# Mutating a nanobody against a B30.2/SPRY domain

The target is a B30.2/SPRY domain-containing protein from Sauria: MLIEQVNVTLDPDTAHPELNLSEDRKSMRRGDKWKDLPDNPERFDANCCVLGCEGFTTGRRYWEVEVGDNRYWAVGVARESVRRKGKSNFSPEDGIWAVERWGDKYRVCTSHLSPSSHLKRILVFLDCTEGQVTIFDAETGASIFTFPPASFTQERIRPWFLVGTLTGSSIRLCL

The starting nanobody, numbered sequentially along its chain: EVQLVESGGGLVQAGGSLRLSCVASGIDSLSPLMAWYRQPPGNERDWVATILRDRINYADSVKGRFTVSRDNAKNTLYLQMNSLEPEDTATYYCWDPFLRIWGQGTLVTVSS

Backbone model:
């Protein structure tokens, strides 16, 4: 039974045109202009999202995300087939398993969450075989949310990120 | 079947020290994320410390007195407790958040 740390890098071909990625592909922030990028099929064009480069069909994996004092974000995983064009909900029905922060409020889909203190570092844990996605507070190890078991149907599951509407917000992959 | 078993608890006078062990069995290696919690009598479980690989975070109430370490060759997590106070009296549990497994606990009683 092996649990592997993933060195997540962000996939610029999927990144929404307003999303700025660092040169090392380890951090992301929303900018104030629509960049002149190709409208390739894999690029998100509505919600300010981006995927990690690597997708997984097997194994148990985790990665850490530093959200710092940022107040507008979502972090989790998505199916390879997740909708790229047009708006979608951030729910397992749409192929997304994520925790969101909007100002002072945390939520998963329509459910509100009340972590004991605001989150600075998040761990995403993915078990592809059991269909488990759990989001943890990386500082205390406390579970923020454990999704009901999912059937991924052997589809690749990729790290998924959203940066909200505030210019200058930045989120970083910790490895 | 994965199990966590704590040991090393006991009765100690205030100012004393104890070292707790948490041995993981049924796995090839200790999970990268492990935590210590404690439950004082009649109270809820409180977070004590977390280790993620080599990074350790402590609750403010134990900083400078408690030290977490791991020995991956023995699949063992340790909690070194120094300068114990009566308020440290509790059942101590190790916790594997990824596998969602608690140990059975080991009782620490600190007498004044």
């Amino acid at each position: 039974m092996l649990i592997e740390q993933v060195n997540v890098t962000l996939d610029p071909d999927t990144a929404h045109p307003e999303l700025n990625l660092s040169e090392d592909r380890k951090s992301m922030r929303r900018g104030d202009k629509w960049k002149d990028l190709p409208d390739n099929p894999e690029r998100f064009d509505a919600n300010c999202c981006v995927l990690g480069c690597e997708g997984f069909t097997t194994g148990r994996r985790y990665w850490e995300v530093e959200v710092g004092d940022n107040r507008y974000w979502a972090v989790g995983v998505a199916r390879e087939s997740v909708r790229r064009k047009g708006k979608s909900n951030f729910s397992p029905e749409d192929g997304i398993w994520a925790v969101e922060r909007w100002g002072d409020k945390y939520r998963v889909c329509t459910s509100h969450l009340s972590p004991s203190s605001h989150l600075k570092r998040i761990l995403v844990f993915l078990d592809c075989t059991e269909g488990q996605v759990t989001i943890f507070d990386a500082e205390t190890g406390a579970s923020i949310f454990t999704f009901p078991p999912a059937s991924f149907t052997q589809e690749r599951i990729r790290p998924w990120f959203l940066v909200g509407t505030l210019t200058g917000s930045s989120i970083r992959l910790c490895l | 079947e994965v199990q966590l078993v704590e040991s090393g608890g006991g009765l100690v006078q205030a100012g004393g020290s104890l070292r707790l062990s948490c041995v993981a069995s049924g796995i090839d290696s200790l999970s990268p994320l492990m935590a210590w919690y404690r439950q004082p009598p009649g109270n809820e479980r409180d977070w004590v410390a977390t280790i993620l690989r080599d990074r350790i975070n402590y609750a403010d109430s134990v900083k400078g007195r408690f030290t977490v370490s791991r020995d991956n060759a023995k699949n063992t997590l340790y909690l070194q407790m120094n300068s114990l106070e009566p308020e440290d009296t509790a059942t101590y549990y190790c916790w594997d958040p990824f596998l969602r497994i608690w140990g059975q606990g080991t009782l620490v009683t600190v007498s004044s």

All structures and binding effects described here are computed, not measured.

## CDR1 and CDR3 on the hydrophobic face

The first mutant combines S29M and F98W. Binder Ser29 grazes target Met1, while Phe98 rests on a hydrophobic patch of target Ile3, Tyr62, Leu123, Phe125 and Phe136. Swap in this pair and the nanobody ends up a weaker predicted binder. Trp98 covers the same patch, Met29 finds no stable partner, and binder Trp47 loses its hydrogen bond to the target's Thr140 backbone. The larger ring may shift the binder, although either mutation could be responsible.

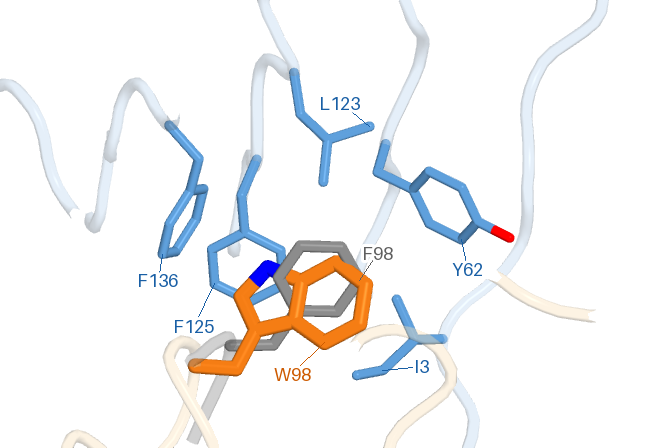
F98W beside target Ile3, Tyr62, Leu123, Phe125 and Phe136, with the old side chain gray, the new one orange and target residues blue. Only one of the repeated predictions is pictured each time, with dashes for its possible hydrogen bonds; only those that persist from model to model count as bonds in the text.

L33N and R100A replace a leucine lying against target Leu123 and an arginine skimming target Gln132 and Thr146. This variant is predicted to engage the target less strongly than the parent. Asn33 only brushes target Leu123 and Gly141, and Ala100 makes no lasting contact. A polar amide probably suits this nonpolar surface poorly, though its effect is not isolated.

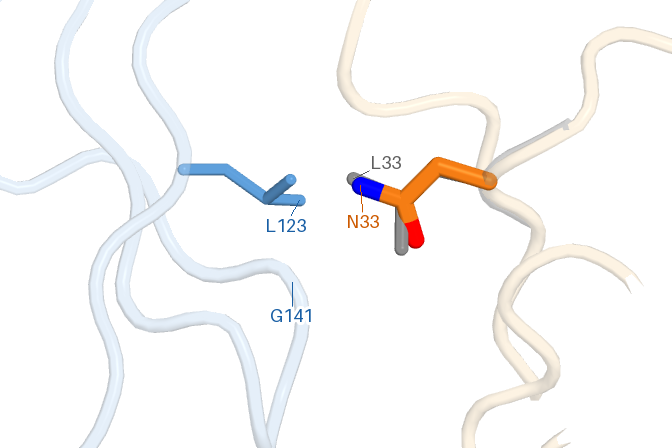
L33N near target Leu123 and Gly141.

S31T adds a methyl group to a serine that lightly touches target Ile3. The mutation raises computed affinity, and the mutant becomes the parent. Thr31 packs against Ile3, while binder Thr50 and Trp95 gain hydrogen bonds to the target backbone at Glu139 and Gly141, respectively. Binder Leu33 loosens from target Leu123, so the benefit may involve a small resettling of the interface.

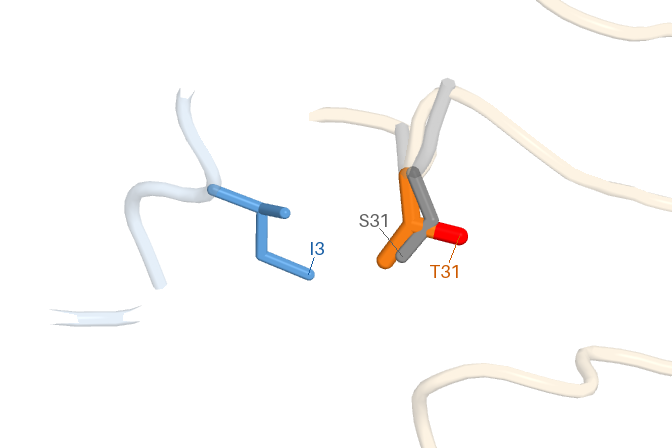
S31T beside target Ile3.

## CDR2 and the neighboring loops

R55H and F98Y alter the phenylalanine on the hydrophobic patch and an arginine that forms a salt bridge with target Glu64, close to target Arg121. Under these mutations, predicted affinity moves sharply downward. His55 has no steady partner, and Tyr98 packs only against target Met1 and Phe125. Both the lost charge pair and the cost of burying a hydroxyl may contribute.

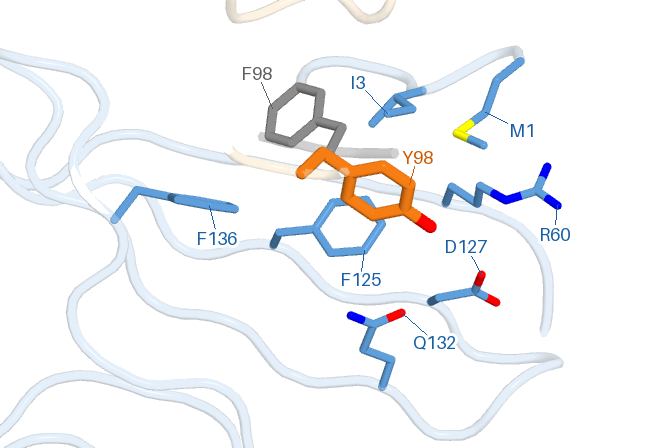
F98Y among target residues including Met1, Ile3, Phe125 and Phe136.

L33F and R53N change a leucine now at the margin of target Leu123 and Gly141, and an arginine that lies against and hydrogen-bonds to target Gln5. With this pair, modelled association seems to improve, and both mutations are carried forward. Phe33 packs against target Leu123, Phe136 and Gly141, while Asn53 hydrogen-bonds to target Gln5 and Tyr62. The ring plausibly fills spare room and the amide suits the nearby polar groups, but their contributions cannot be separated.

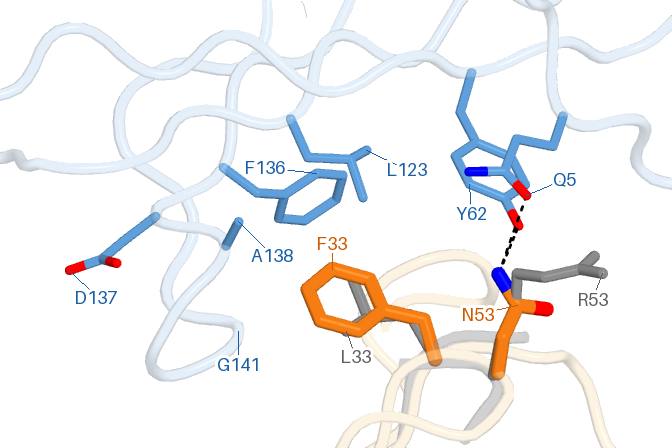
L33F and R53N with target residues including Gln5, Tyr62, Leu123, Phe136 and Gly141.

P97A removes a proline ring seated on target Phe136 and Gly141. According to the prediction, the variant binds much like the parent, which is retained. Ala97 keeps these contacts, suggesting that a small nonpolar side chain suffices.

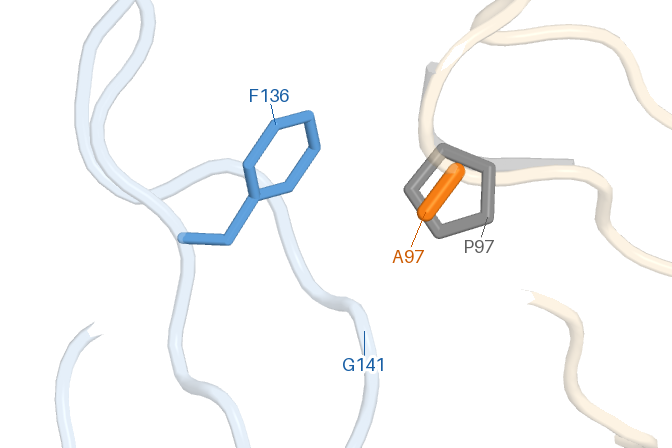
P97A beside target Phe136 and Gly141.

L52N puts an amide where leucine touches target Tyr62, Glu64 and Leu123. Swap it in and the nanobody is expected to bind about as well as the parent, so leucine stays. Asn52 still packs against Tyr62 and hydrogen-bonds to it and Glu64, perhaps compensating for the lost contact with Leu123.

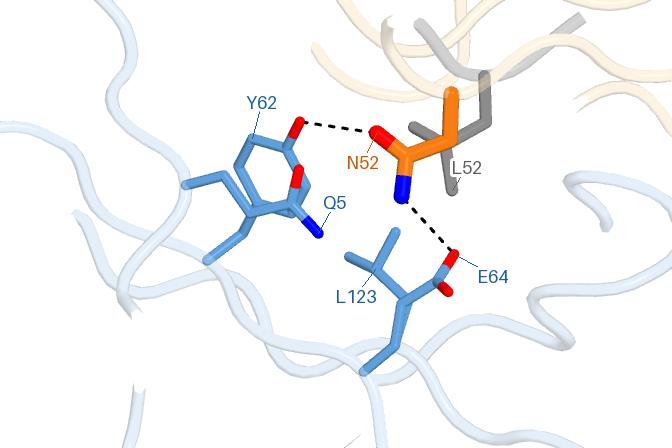
L52N with target Gln5, Tyr62, Glu64 and Leu123.

R100Q neutralizes the arginine that skims target Gln132 and Thr146. The variant engages the target about as strongly as the parent in the model, and is not adopted. Gln100 hydrogen-bonds to target Ser143, but such a peripheral bond may merely replace one to water.

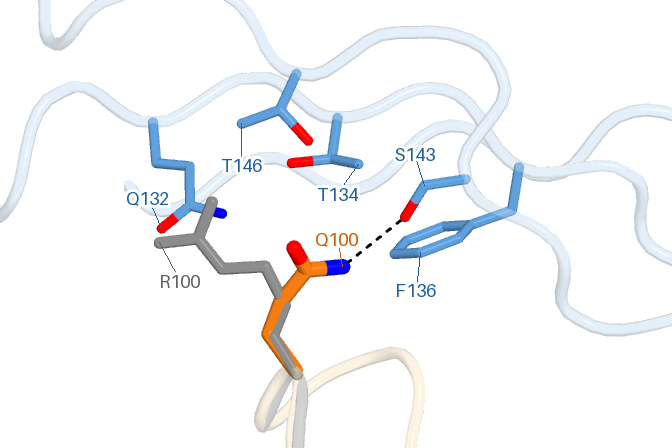
R100Q near target residues including Gln132, Ser143 and Thr146.

F98V and L99V shorten the phenylalanine on the hydrophobic patch and a leucine resting on target Met1. Together they greatly lower predicted affinity. Val98 reaches only target Ile3 and Phe125, and Val99 loses hold of Met1. Valine appears too short to cover this surface.

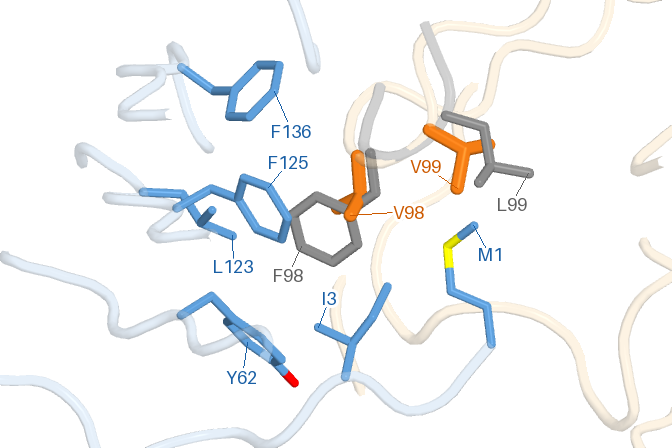
F98V and L99V with target Met1, Ile3, Tyr62, Leu123, Phe125 and Phe136.

R55Y and P97S replace the arginine paired with target Glu64 and the proline on target Phe136 and Gly141. Under this pair, computed affinity falls steeply. Tyr55 merely grazes target Ala138 and Glu139, Ser97 retains only Phe136, and binder Asn53 loses its bond to target Gln5. The missing salt bridge is a likely cause, possibly compounded by reduced packing.

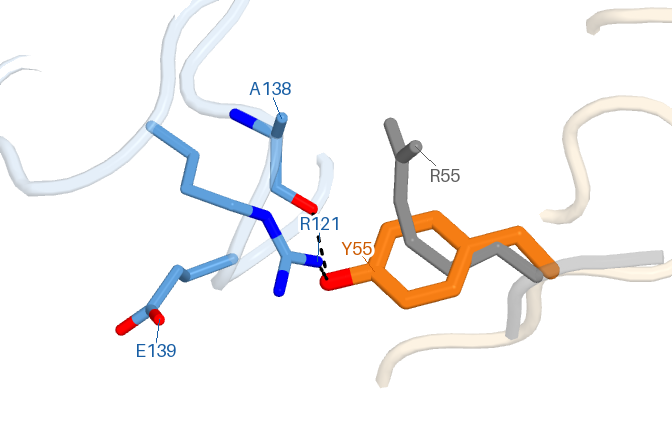
R55Y near target Arg121, Ala138 and Glu139, with the old binder superimposed on the new pose.

N53Q lengthens the amide side chain that hydrogen-bonds to target Gln5 and Tyr62. With this mutation, predicted association seems to hold, and the parent is unchanged. Gln53 makes the same bonds, so the site apparently accommodates either length.

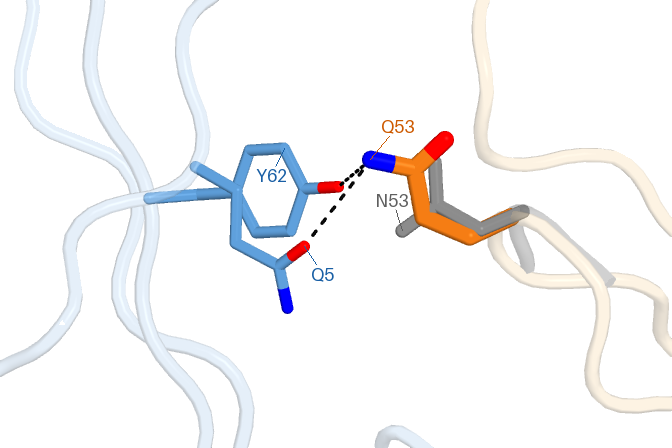
N53Q beside target Gln5 and Tyr62.

P97R and R100Y replace the proline on target Phe136 and Gly141 and the arginine near target Gln132 and Thr146. According to the prediction, this variant binds far worse than the parent. Arg97 touches Phe136 and hydrogen-bonds to the Gly141 backbone, but binder Trp95 loses its own bond there, and Tyr100 has no stable contact. A long, charged residue may fit poorly at position 97, although Tyr100 could also contribute.

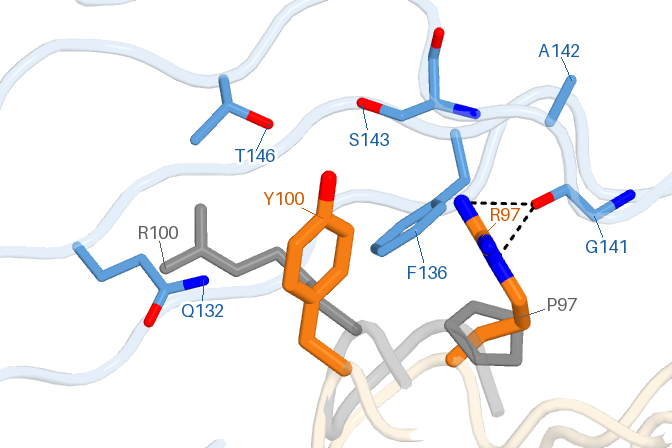
P97R and R100Y with target residues including Gln132, Phe136, Gly141 and Thr146.

P32N changes a CDR1 proline that leans on target Tyr62. Swap it in and modelled binding ends up close to that of the parent, which is kept. Asn32 scarcely reaches Tyr62, suggesting that this contact contributes little.

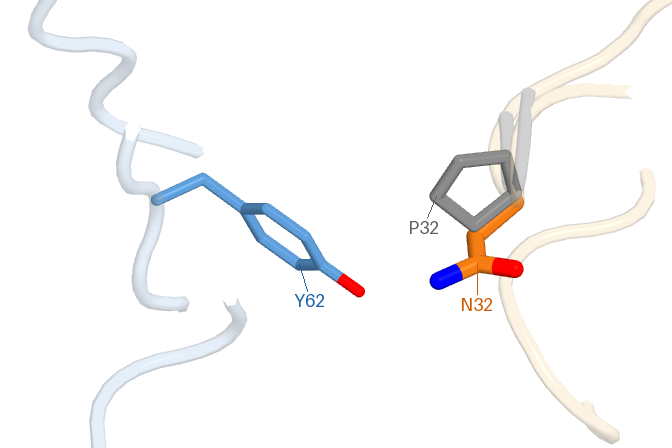
P32N beside target Tyr62.

## Around the target loop from Ala138 to Ala142

N53W and P97K replace the asparagine bonded to target Gln5 and Tyr62 and the proline on target Phe136 and Gly141. The variant is predicted to engage the target much less strongly than the parent. Trp53 packs against and bonds to Tyr62 but loses Gln5, while Lys97 contacts Phe136 and the Gly141 backbone. Binder Phe33 also leaves target Leu123. Added bulk at either position may disturb the surrounding fit.

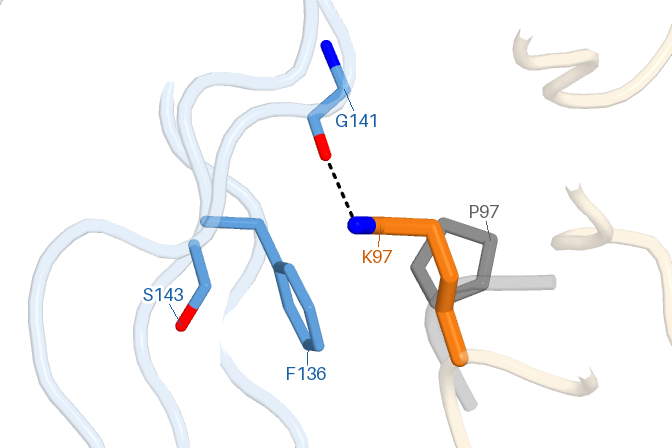
P97K with target Phe136, Gly141 and Ser143.

T50I and R55I replace a threonine hydrogen-bonded to the backbone of target Glu139 and Thr140, and the arginine paired with target Glu64. The mutations lower computed affinity by a wide margin. Ile50 keeps the threonine's packing without its hydrogen bonds, and Ile55 has no lasting contact. Removing these polar interactions probably outweighs the new bonds from binder Tyr37 and Asn57 to the target backbone.

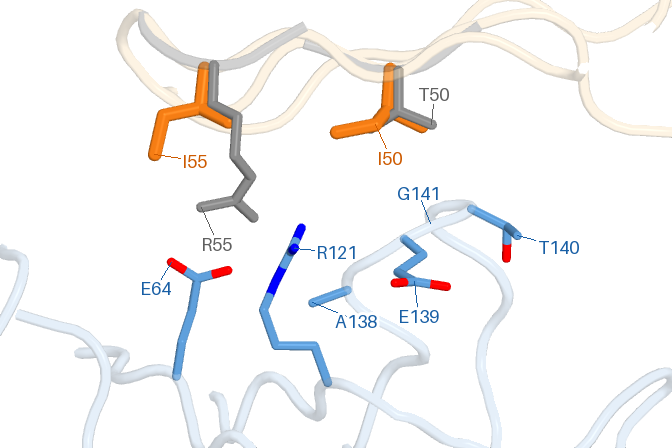
T50I and R55I with target residues including Glu64, Arg121, Glu139 and Thr140.

T50Y and R100Y replace that same loop-binding threonine and the arginine skimming target Gln132 and Thr146. Under these mutations, predicted affinity moves far downward. Tyr50 lies along target Ala138, Glu139 and Thr140, bonding to the Ala138 backbone instead, while Tyr100 again finds no steady partner. Binder Trp95 and Pro97 lose their contacts with target Gly141. The ring at position 50 may wedge the surfaces apart, but neither mutation is tested alone.

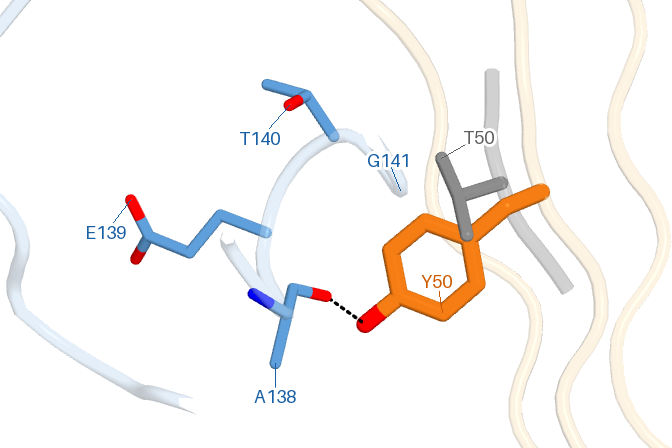
T50Y beside target Ala138, Glu139, Thr140 and Gly141.

## The whole interface

The best design carries S31T, L33F and R53N, and is predicted to bind far better than the starting nanobody, with a confidently modelled interface.

Its sequence is: EVQLVESGGGLVQAGGSLRLSCVASGIDSLTPFMAWYRQPPGNERDWVATILNDRINYADSVKGRFTVSRDNAKNTLYLQMNSLEPEDTATYYCWDPFLRIWGQGTLVTVSS

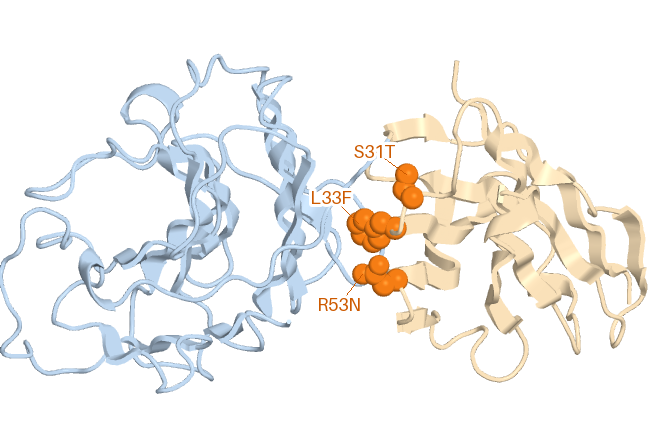
The final complex, with the target pale blue, the binder pale orange and side chains that differ from the start as orange spheres.

The predictions favor a binder that covers the hydrophobic face around target Leu123, Phe125 and Phe136. Binder Phe98 is central, supported by Phe33, Leu99 and a compact proline or alanine at position 97. Threonine is preferred to serine at position 31, although its packing on target Ile3 is not evident in the final complex.

Around this face, the favored contacts are polar. Binder Arg55 pairs with target Glu64, an amide at position 53 bonds to target Gln5 and Tyr62, and binder Tyr37, Thr50 and Trp95 hold the target backbone from Glu139 to Gly141. Binder positions 32 and 52 tolerate asparagine, and position 100 tolerates glutamine.

The predictions discourage replacing binder Phe98 or Arg55, putting asparagine at 33, placing long, positively charged residues at 97, or exchanging Thr50 for something bulkier. Each of these cautions rests on paired mutations, so the individual costs remain inferences.